# Tuning an antibody against an acyl carrier-related protein

The target is a peptide maturation system acyl carrier-related protein from Eubacteriales, or possibly one domain of it. Its binding site is largely helical, with many acidic side chains, a small hydrophobic patch and an accessible stretch of loop backbone.

Target sequence: MEQEKKLESIFEKYTNICFDDMDNRFKNIPLLDTELNIRPIILMLVLLDIESQYSIKLSRSKVINGEFSTFNSILKMIEEN

Starting antibody Fv: VH: EVQLVQSGAEVKKPGESLKISCKGSGYTSTLFSFGWVRQMPGKGLEWMGMIFLGYSLTRYSPSFQGQVTISADKSITTAYLQWSSLKASDTAMYYCARKTFLRNSRGQHPWGQGTLVTVSS VL: DIVMTQTPLSSPVTLGQPASISCRSSQSLVKKNGKKKLSWLQQRPGQPPRLLIYKVSNRASGVPDRFSGSGAGTDFTLKISRVEAEDVGVYYCMQYLNGPYTFGGGTKVEIK

Predicted complex (target, then binder):
């Protein structure tokens, strides 16, 4: 709960997208998809801020292998850390 | 200012088909949804369903599932509400409303002017 | 479906005096992430609805500060601190926590 709210805040900061207003189905859309159109450099800033704000280190192999791809998959990574 | 412009009033007979429209202006983003709301004469508001424009993903109120079709043309930022066979009980005012998912547009949920649909013999 | 119950049905108010409208939901609108998915709409006579308040207490663009929203759980309130002639109309609460979104039955505010 608090973890999801914090993640929503991080995305809003870097992407201008308010995920908290979205139906949960849309939180499973790939962040690099053409409609969301979040640039890869912005996702790297998001990754770094996640690590800072949650005081965690996300597995780079999991990031590269595609688990860092949707709002919900990222939330799951955070919750499992 | 963002505005939603709906198609004009319709006078129809039972059994006829109808497609009404709601066009958004002032935006190029597809990160928003259109909702359709019915207001029967002298009555309150009823949510019919919505479409997320970017993916044409629809959700219907159970009361309207199978009774209407909601669709969109994202190239012209237009949503549609369609009946295959109108009934007299479909006589109502129909509004569209838009919800954005962008931070800089929070609190800006415009409504269209309404489309009056009259279905009578 | 989440049922929204508004009271009163009609609220005649002396110009310049406060008005208060209540909305009760059949389920909590404050869920596990702390989000509050309750809006208030105004429909002036002969006009489409317009958004007044979103997320329980946030005023929409262009809405005067005499309008305020509050509440938690299942009980929500819209207040107009000083009713003006332009405030005449029907007010609706709406939940948007889950589909289908649902409205209260409306409260008519009028000048007596």

All structures and binding outcomes here are computed, not measured. Antibody residues are marked HC (heavy chain) or LC (light chain) and numbered sequentially along each chain; unmarked residues are the target's.

## 1. HC p.Phe101Tyr and p.Asn104Asp

In CDR-H3, HC Phe101 pairs backbones with Cys18 and rests against Asp21 and Met22, while HC Asn104 hydrogen-bonds to Asn16. What do these changes do to binding?

Prediction: They strengthen it, making this mutant the best design so far.

The tyrosine keeps the old contacts, and the aspartate adds packing and another hydrogen bond with Asn16. That may explain the gain, though neither change is tested alone.

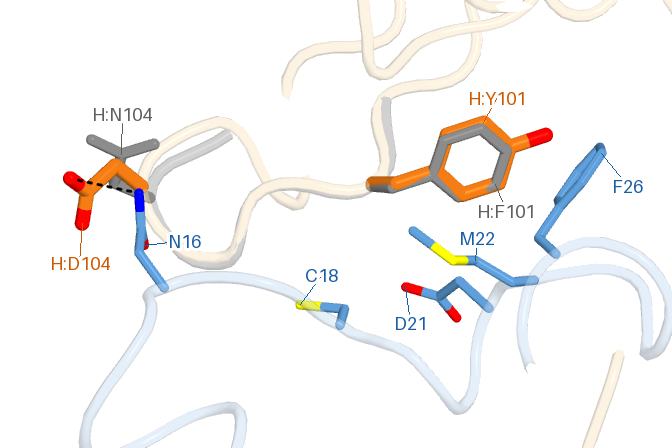
HC p.Phe101Tyr and p.Asn104Asp near Asn16, Cys18, Asp21 and Met22, with old side chains gray, new ones orange and target residues blue. Throughout, dashed lines are the polar contacts of just the one model drawn; the text counts only contacts that most of the models share.

## 2. HC p.Leu31Ser, p.Leu102Val and p.Arg103Gly

HC Leu31 in CDR-H1 contacts Ile17 and Leu36, HC Leu102 grazes the Asn16 loop, and HC Arg103 hydrogen-bonds to Glu12 and Asn16. Suppose all three change: what happens to binding?

Prediction: It probably weakens sharply.

No reliable pose emerges. Lost packing and a floppier, glycine-containing CDR-H3 are plausible causes.

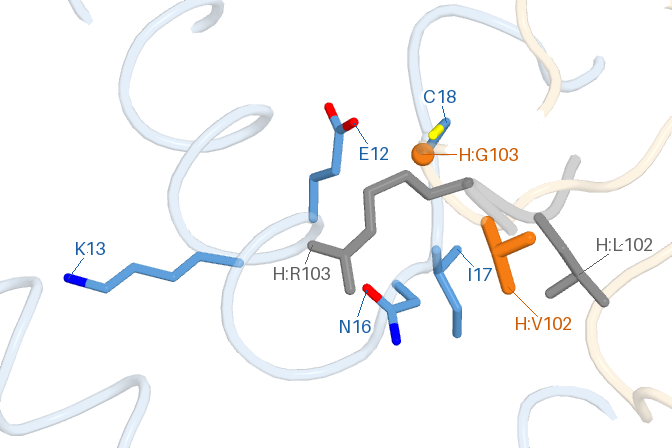
HC p.Arg103Gly and p.Leu102Val beside Glu12, Asn16 and Cys18.

## 3. HC p.Thr100Val, p.Leu102Arg and p.Arg106Gly

HC Thr100 has no lasting contact, HC Leu102 has only faint ones, and HC Arg106 forms a salt bridge with Glu12. Is this mutant a gain or a loss?

Prediction: A loss.

The new arginine only brushes Asn16 and Cys18. The salt bridge and three nearby hydrogen bonds disappear, suggesting a less secure CDR-H3.

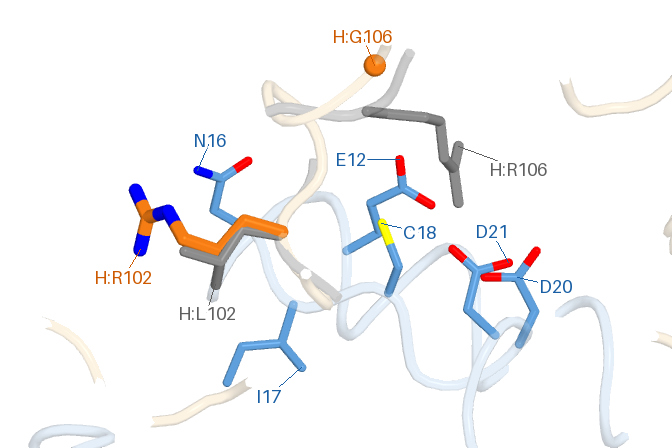
HC p.Leu102Arg and p.Arg106Gly near Glu12, Asn16 and Asp21.

## 4. HC p.Leu31Val and p.Tyr55Gly

HC Leu31 touches Ile17 and Leu36. In CDR-H2, HC Tyr55 lies against Ile29 and Glu35 and hydrogen-bonds to Asp33. What happens to binding when both shrink?

Prediction: It probably stays level.

Valine keeps both partners, while glycine gives up most contact. Neighboring residues gain packing on Phe26, Ile29 and Leu36, perhaps compensating.

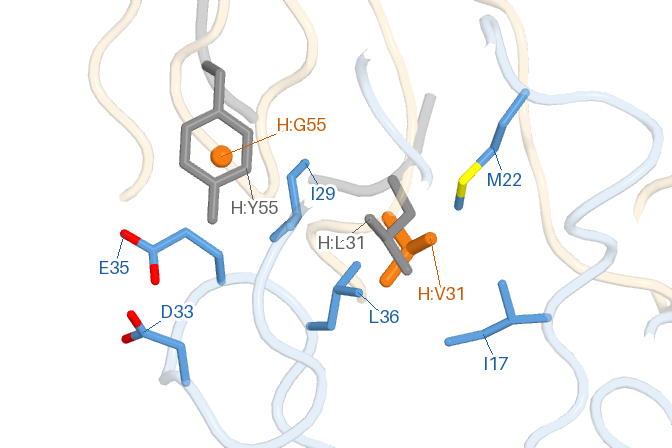
HC p.Leu31Val and p.Tyr55Gly with Ile17, Ile29, Asp33 and Leu36.

## 5. LC p.Lys32Gln and p.Asn33Arg

Both original CDR-L1 residues lean on Met1. Does replacing them weaken or strengthen binding?

Prediction: Neither; it's steady.

The glutamine loses contact, while the arginine bridges to Glu2 and Glu4. Exposed charges are already well solvated, which may be why pairing them adds little.

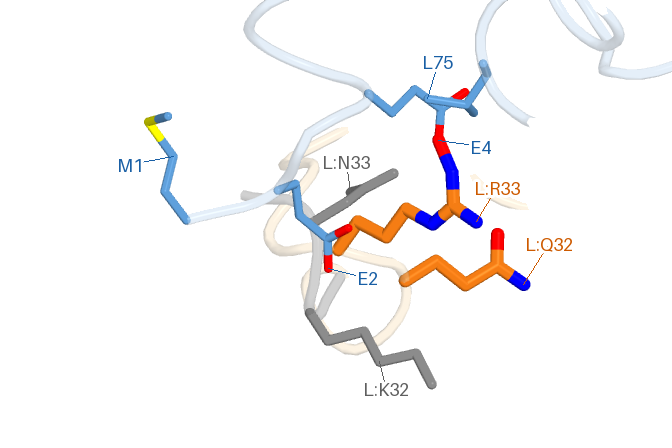
LC p.Asn33Arg and p.Lys32Gln near Met1, Glu2 and Glu4.

## 6. HC p.Leu31Asn, p.Tyr55Val and p.Leu57Met

HC Leu31, HC Tyr55 and HC Leu57 together cover the hydrophobic Ile17, Leu36, Ile29 and Phe26. Tighter or looser binding after these changes?

Prediction: Much looser.

The modelled complex is too uncertain to read. As in mutant 2, a polar residue at HC 31 may suit its greasy surroundings poorly.

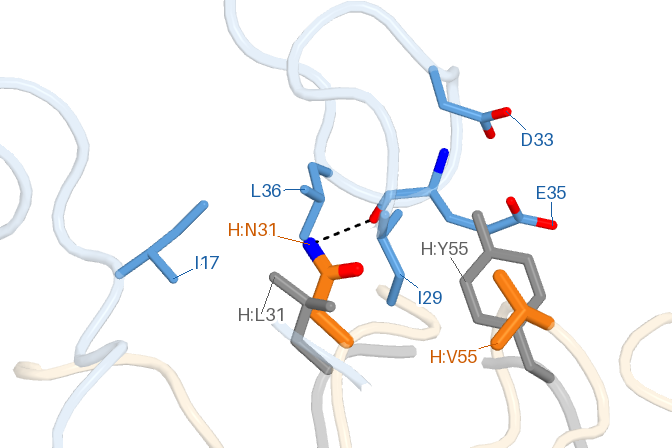
HC p.Tyr55Val and p.Leu31Asn beside Ile17, Ile29 and Leu36.

## 7. HC p.Gly54Arg, p.Arg59Ile and p.Tyr101Ile

HC Gly54 skims Glu35, HC Arg59 pairs with Asp23, and HC Tyr101 sits against Asp21 and Met22. What does this trio of changes do to binding?

Prediction: It weakens binding greatly.

HC Arg54 bridges to Asp33 and Glu35, but framework HC Lys74 loses its Glu35 bridge. HC Ile59 touches Asp23 without pairing charges, and HC Ile101 loses Asp21. These losses seem to outweigh the gains.

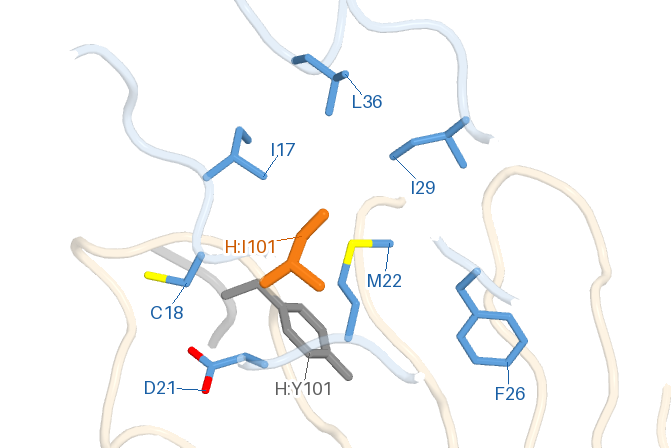
HC p.Tyr101Ile among Cys18, Asp21, Met22 and Phe26.

## 8. HC p.Phe52Trp, p.Gly54Lys and p.Tyr55Met

HC Phe52 meets Phe26, HC Gly54 lies by Glu35, and HC Tyr55 hydrogen-bonds to Asp33. Suppose these changes go in: how does binding fare?

Prediction: It probably weakens.

Tryptophan gains Met22, methionine gains Phe26, and lysine rests on Glu35. The cost may be polar: the Asp33 bond goes, as do the links from HC Thr30 and HC Lys74 to Glu35.

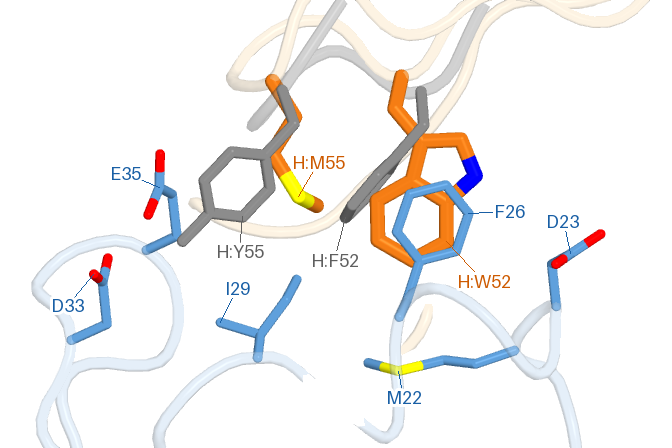
HC p.Tyr55Met and p.Phe52Trp near Met22, Phe26 and Asp33.

## 9. HC p.Tyr55Lys and p.Leu57Gln, LC p.Lys35Ser

HC Tyr55 contacts Ile29, Asp33 and Glu35, HC Leu57 touches Phe26, and LC Lys35 pairs with Glu8. Are the changes a gain or a loss?

Prediction: Neither one.

The new lysine bridges to Asp33 and Glu35, glutamine keeps Phe26, and serine hydrogen-bonds to Asp20. Earlier links to Glu8 and Glu35 vanish, so the trade looks even.

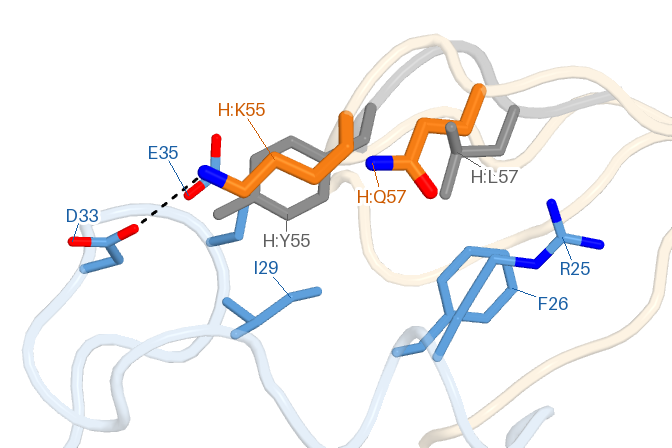
HC p.Tyr55Lys and p.Leu57Gln with Phe26, Asp33 and Glu35.

## 10. HC p.Gly54Arg and p.Tyr55Phe

HC Gly54 hardly reaches Glu35, and HC Tyr55 hydrogen-bonds to Asp33. What happens when the antibody carries both changes?

Prediction: Binding probably deteriorates.

Arginine pairs with Glu35 and phenylalanine reaches Phe26, but hydrogen bonds to Asp33 and Glu35 are lost. Mutants 7 and 8 also suggest that a long, positive side chain fits HC 54 poorly.

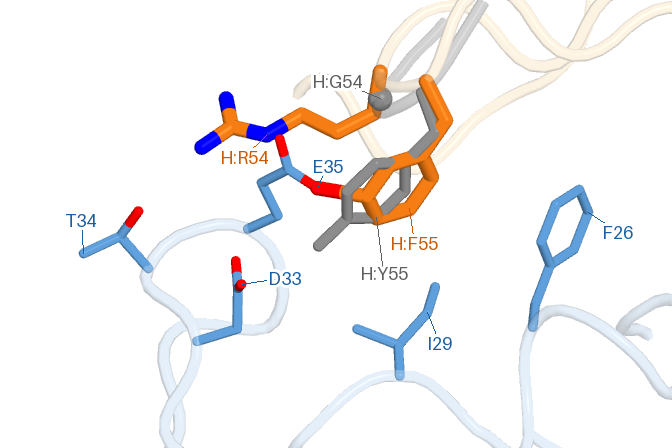
HC p.Tyr55Phe and p.Gly54Arg beside Ile29, Asp33 and Glu35.

## 11. HC p.Leu31Ile, p.Gly54Ala and p.Tyr55Phe

HC Leu31 contacts Ile17 and Leu36, HC Gly54 grazes Glu35, and HC Tyr55 spans Ile29, Asp33 and Glu35. Do these changes weaken or strengthen binding?

Prediction: They strengthen it, and this becomes the best design so far.

Isoleucine keeps only Leu36, which phenylalanine now also reaches, and alanine still grazes Glu35. HC Met50 gains Asp23 and Phe26, and HC Phe52 gains Met22. Better overall packing is the likely reason.

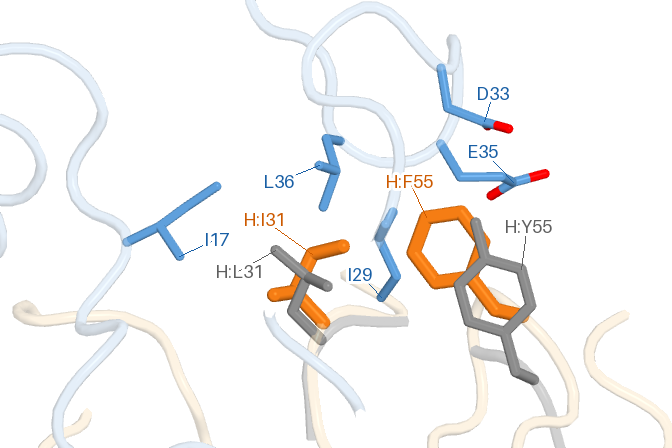
HC p.Tyr55Phe and p.Leu31Ile near Ile17, Ile29 and Leu36.

## 12. HC p.Tyr101Leu, LC p.Gly99Lys and p.Tyr101Lys

HC Tyr101 engages Cys18, Asp21 and Met22, while both CDR-L3 residues brush Asp23. Tighter or looser after the swap?

Prediction: Far looser.

Leucine keeps the same partners, neither lysine finds one, and some CDR-H2 packing slips. Losing two aromatic rings may matter, but the contacts don't explain so large a drop.

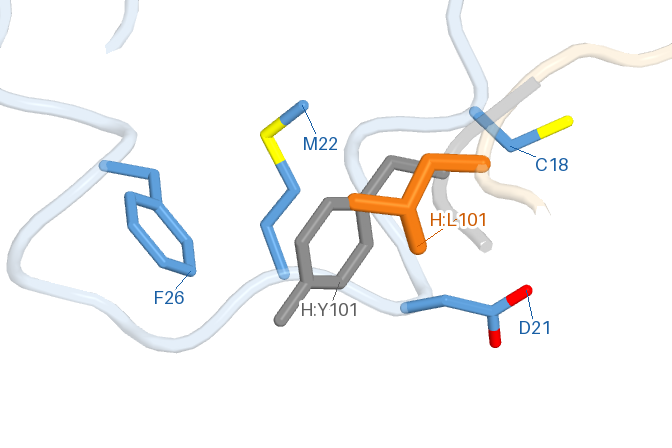
HC p.Tyr101Leu with Cys18, Asp21, Met22 and Phe26.

## 13. HC p.Phe55Leu and p.Leu102His, LC p.Lys55Leu

HC Phe55 covers Ile29, Asp33, Glu35 and Leu36, and HC Leu102 skims the Asn16 loop. LC Lys55 in CDR-L2 bridges to Asp20 and Asp21. What do these changes do to binding?

Prediction: They weaken it severely.

HC Leu55 retains only Ile29, histidine meets Asn16, and LC Leu55 loses contact. Since HC 55 tolerates glycine in mutant 4, the lost salt bridges are the likelier cause.

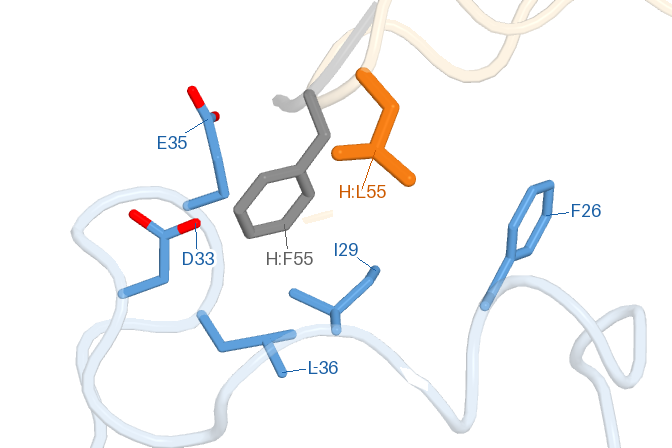
HC p.Phe55Leu beside Ile29, Asp33, Glu35 and Leu36.

## 14. HC p.Phe55Gly, LC p.Lys32Asn

HC Phe55 lies over the patch around Ile29, and LC Lys32 touches Met1. Suppose both are replaced: what happens to binding?

Prediction: Probably little change at all.

Both new residues make only glancing contact, while HC Ile31 picks up Ile17. The ring appears dispensable despite its many neighbors.

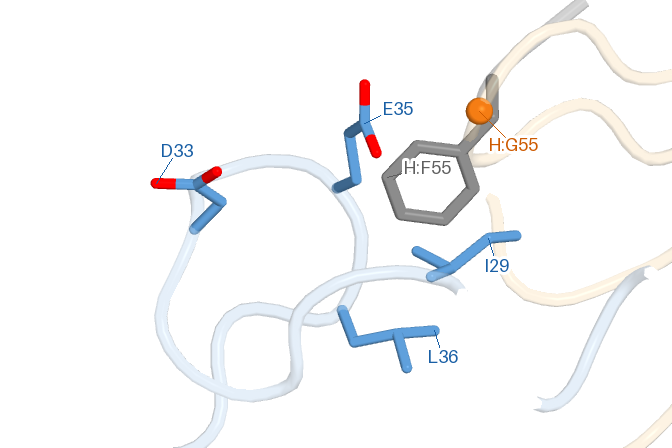
HC p.Phe55Gly near Ile29, Asp33, Glu35 and Leu36.

## 15. HC p.Thr30Tyr, p.Arg103Leu and p.Arg106Ser

HC Thr30 brushes Glu35, HC Arg103 hydrogen-bonds to Glu12 and Asn16, and HC Arg106 bridges to Glu12 and Asp21. Is replacing them a gain or a loss?

Prediction: A large loss.

The antibody cannot be placed with confidence. Removing two arginines probably undermines its match to this acidic surface.

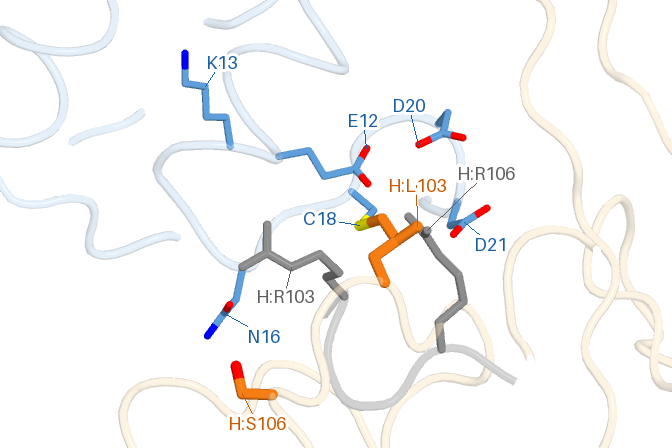
HC p.Arg103Leu and p.Arg106Ser with Glu12, Asn16 and Asp21.

## 16. HC p.Asp104Asn and p.Ser105Glu, LC p.Lys32Asn

HC Asp104 hydrogen-bonds to Asn16, HC Ser105 has no stable partner, and LC Lys32 rests on Met1. What happens to binding in this mutant?

Prediction: It probably improves, so this is now the best design so far.

The restored HC Asn104 adds a backbone hydrogen bond to Asn16, the glutamate makes no lasting contact, and LC Asn32 keeps Met1. The extra bond may help, but the contacts offer little further explanation.

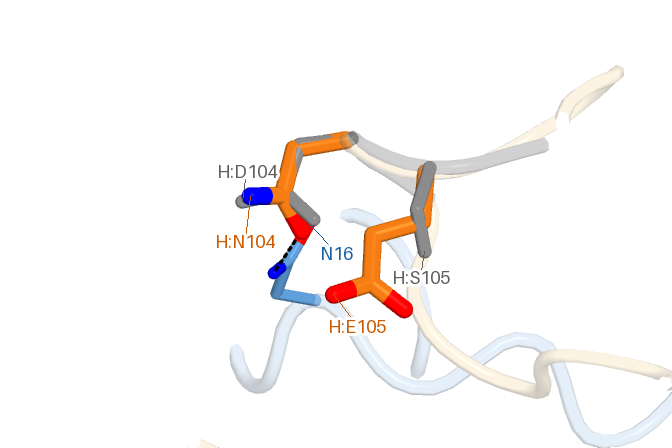
HC p.Asp104Asn and p.Ser105Glu beside Asn16.

## 17. HC p.Ala54Pro and p.Phe55Gly

HC Ala54 just reaches Glu35, while HC Phe55 spans Ile29, Asp33, Glu35 and Leu36. Do these changes weaken or strengthen binding?

Prediction: Neither; it holds steady.

Proline settles against Glu35 and Leu36, possibly replacing some of the packing that glycine gives up.

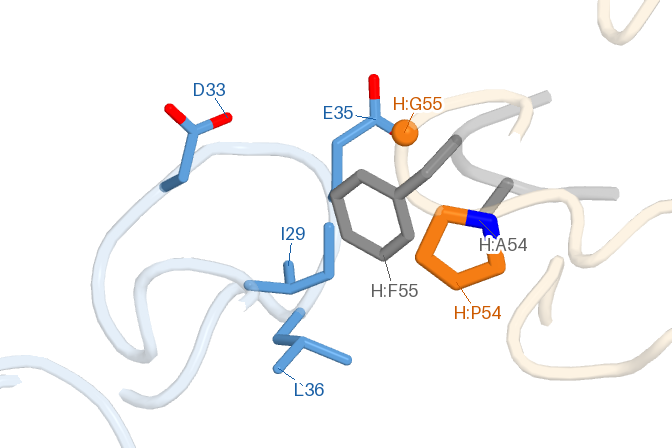
HC p.Phe55Gly and p.Ala54Pro near Ile29, Glu35 and Leu36.

## 18. HC p.Ile31Val and p.Ala54Pro

HC Ile31 touches Leu36, and HC Ala54 skims Glu35. Tighter or looser with valine and proline?

Prediction: Looser.

Valine keeps Leu36, and proline again meets Glu35 and Leu36. HC Phe55 shifts from Asp33 and Glu35 to Pro30 and Thr34, hinting that proline and the ring compete for space.

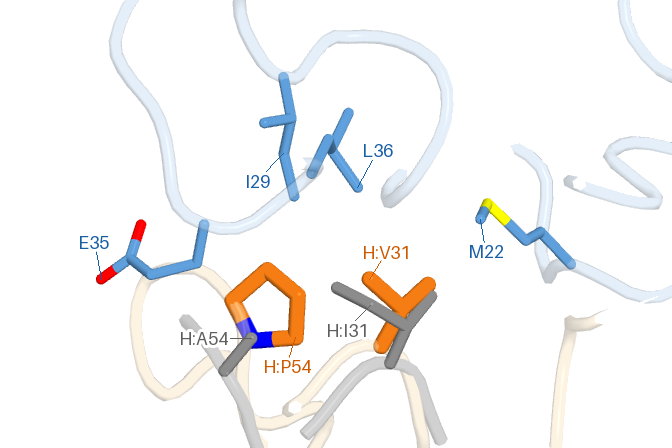
HC p.Ile31Val and p.Ala54Pro with Ile29, Glu35 and Leu36.

## What this target wants

Mutant 16 is the overall best, with predicted binding far better than the start. It carries HC p.Leu31Ile, p.Gly54Ala, p.Tyr55Phe, p.Phe101Tyr and p.Ser105Glu, plus LC p.Lys32Asn.

Final sequence: VH: EVQLVQSGAEVKKPGESLKISCKGSGYTSTIFSFGWVRQMPGKGLEWMGMIFLAFSLTRYSPSFQGQVTISADKSITTAYLQWSSLKASDTAMYYCARKTYLRNERGQHPWGQGTLVTVSS VL: DIVMTQTPLSSPVTLGQPASISCRSSQSLVKNNGKKKLSWLQQRPGQPPRLLIYKVSNRASGVPDRFSGSGAGTDFTLKISRVEAEDVGVYYCMQYLNGPYTFGGGTKVEIK

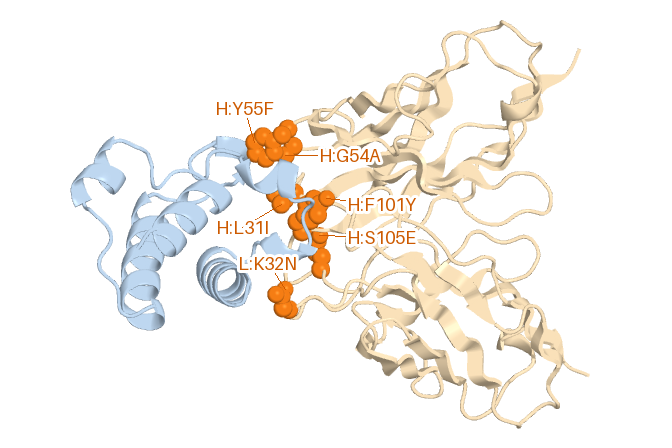
The final complex, with the target pale blue, the antibody pale orange and side chains that differ from the start as orange spheres.

Every mutant combines changes, so lessons about single positions are inferences. The predictions favor positive charge facing Glu12, Asp20, Asp21 and Asp23, supplied by HC Arg59, HC Arg103, HC Arg106, LC Lys37 and LC Lys55. They also favor a CDR-H3 whose backbone bonds to Asn16 and Cys18, with an aromatic ring at HC 101.

Over Met22, Phe26, Ile29 and Leu36, they favor hydrophobic packing from HC Met50, HC Phe52 and an aliphatic HC 31, with a small residue at HC 54. HC 55 and LC 32 are more forgiving. The changes to avoid appear to be polar residues at HC 31, long positive ones at HC 54, and removal of the CDR-H3 arginines or LC Lys55.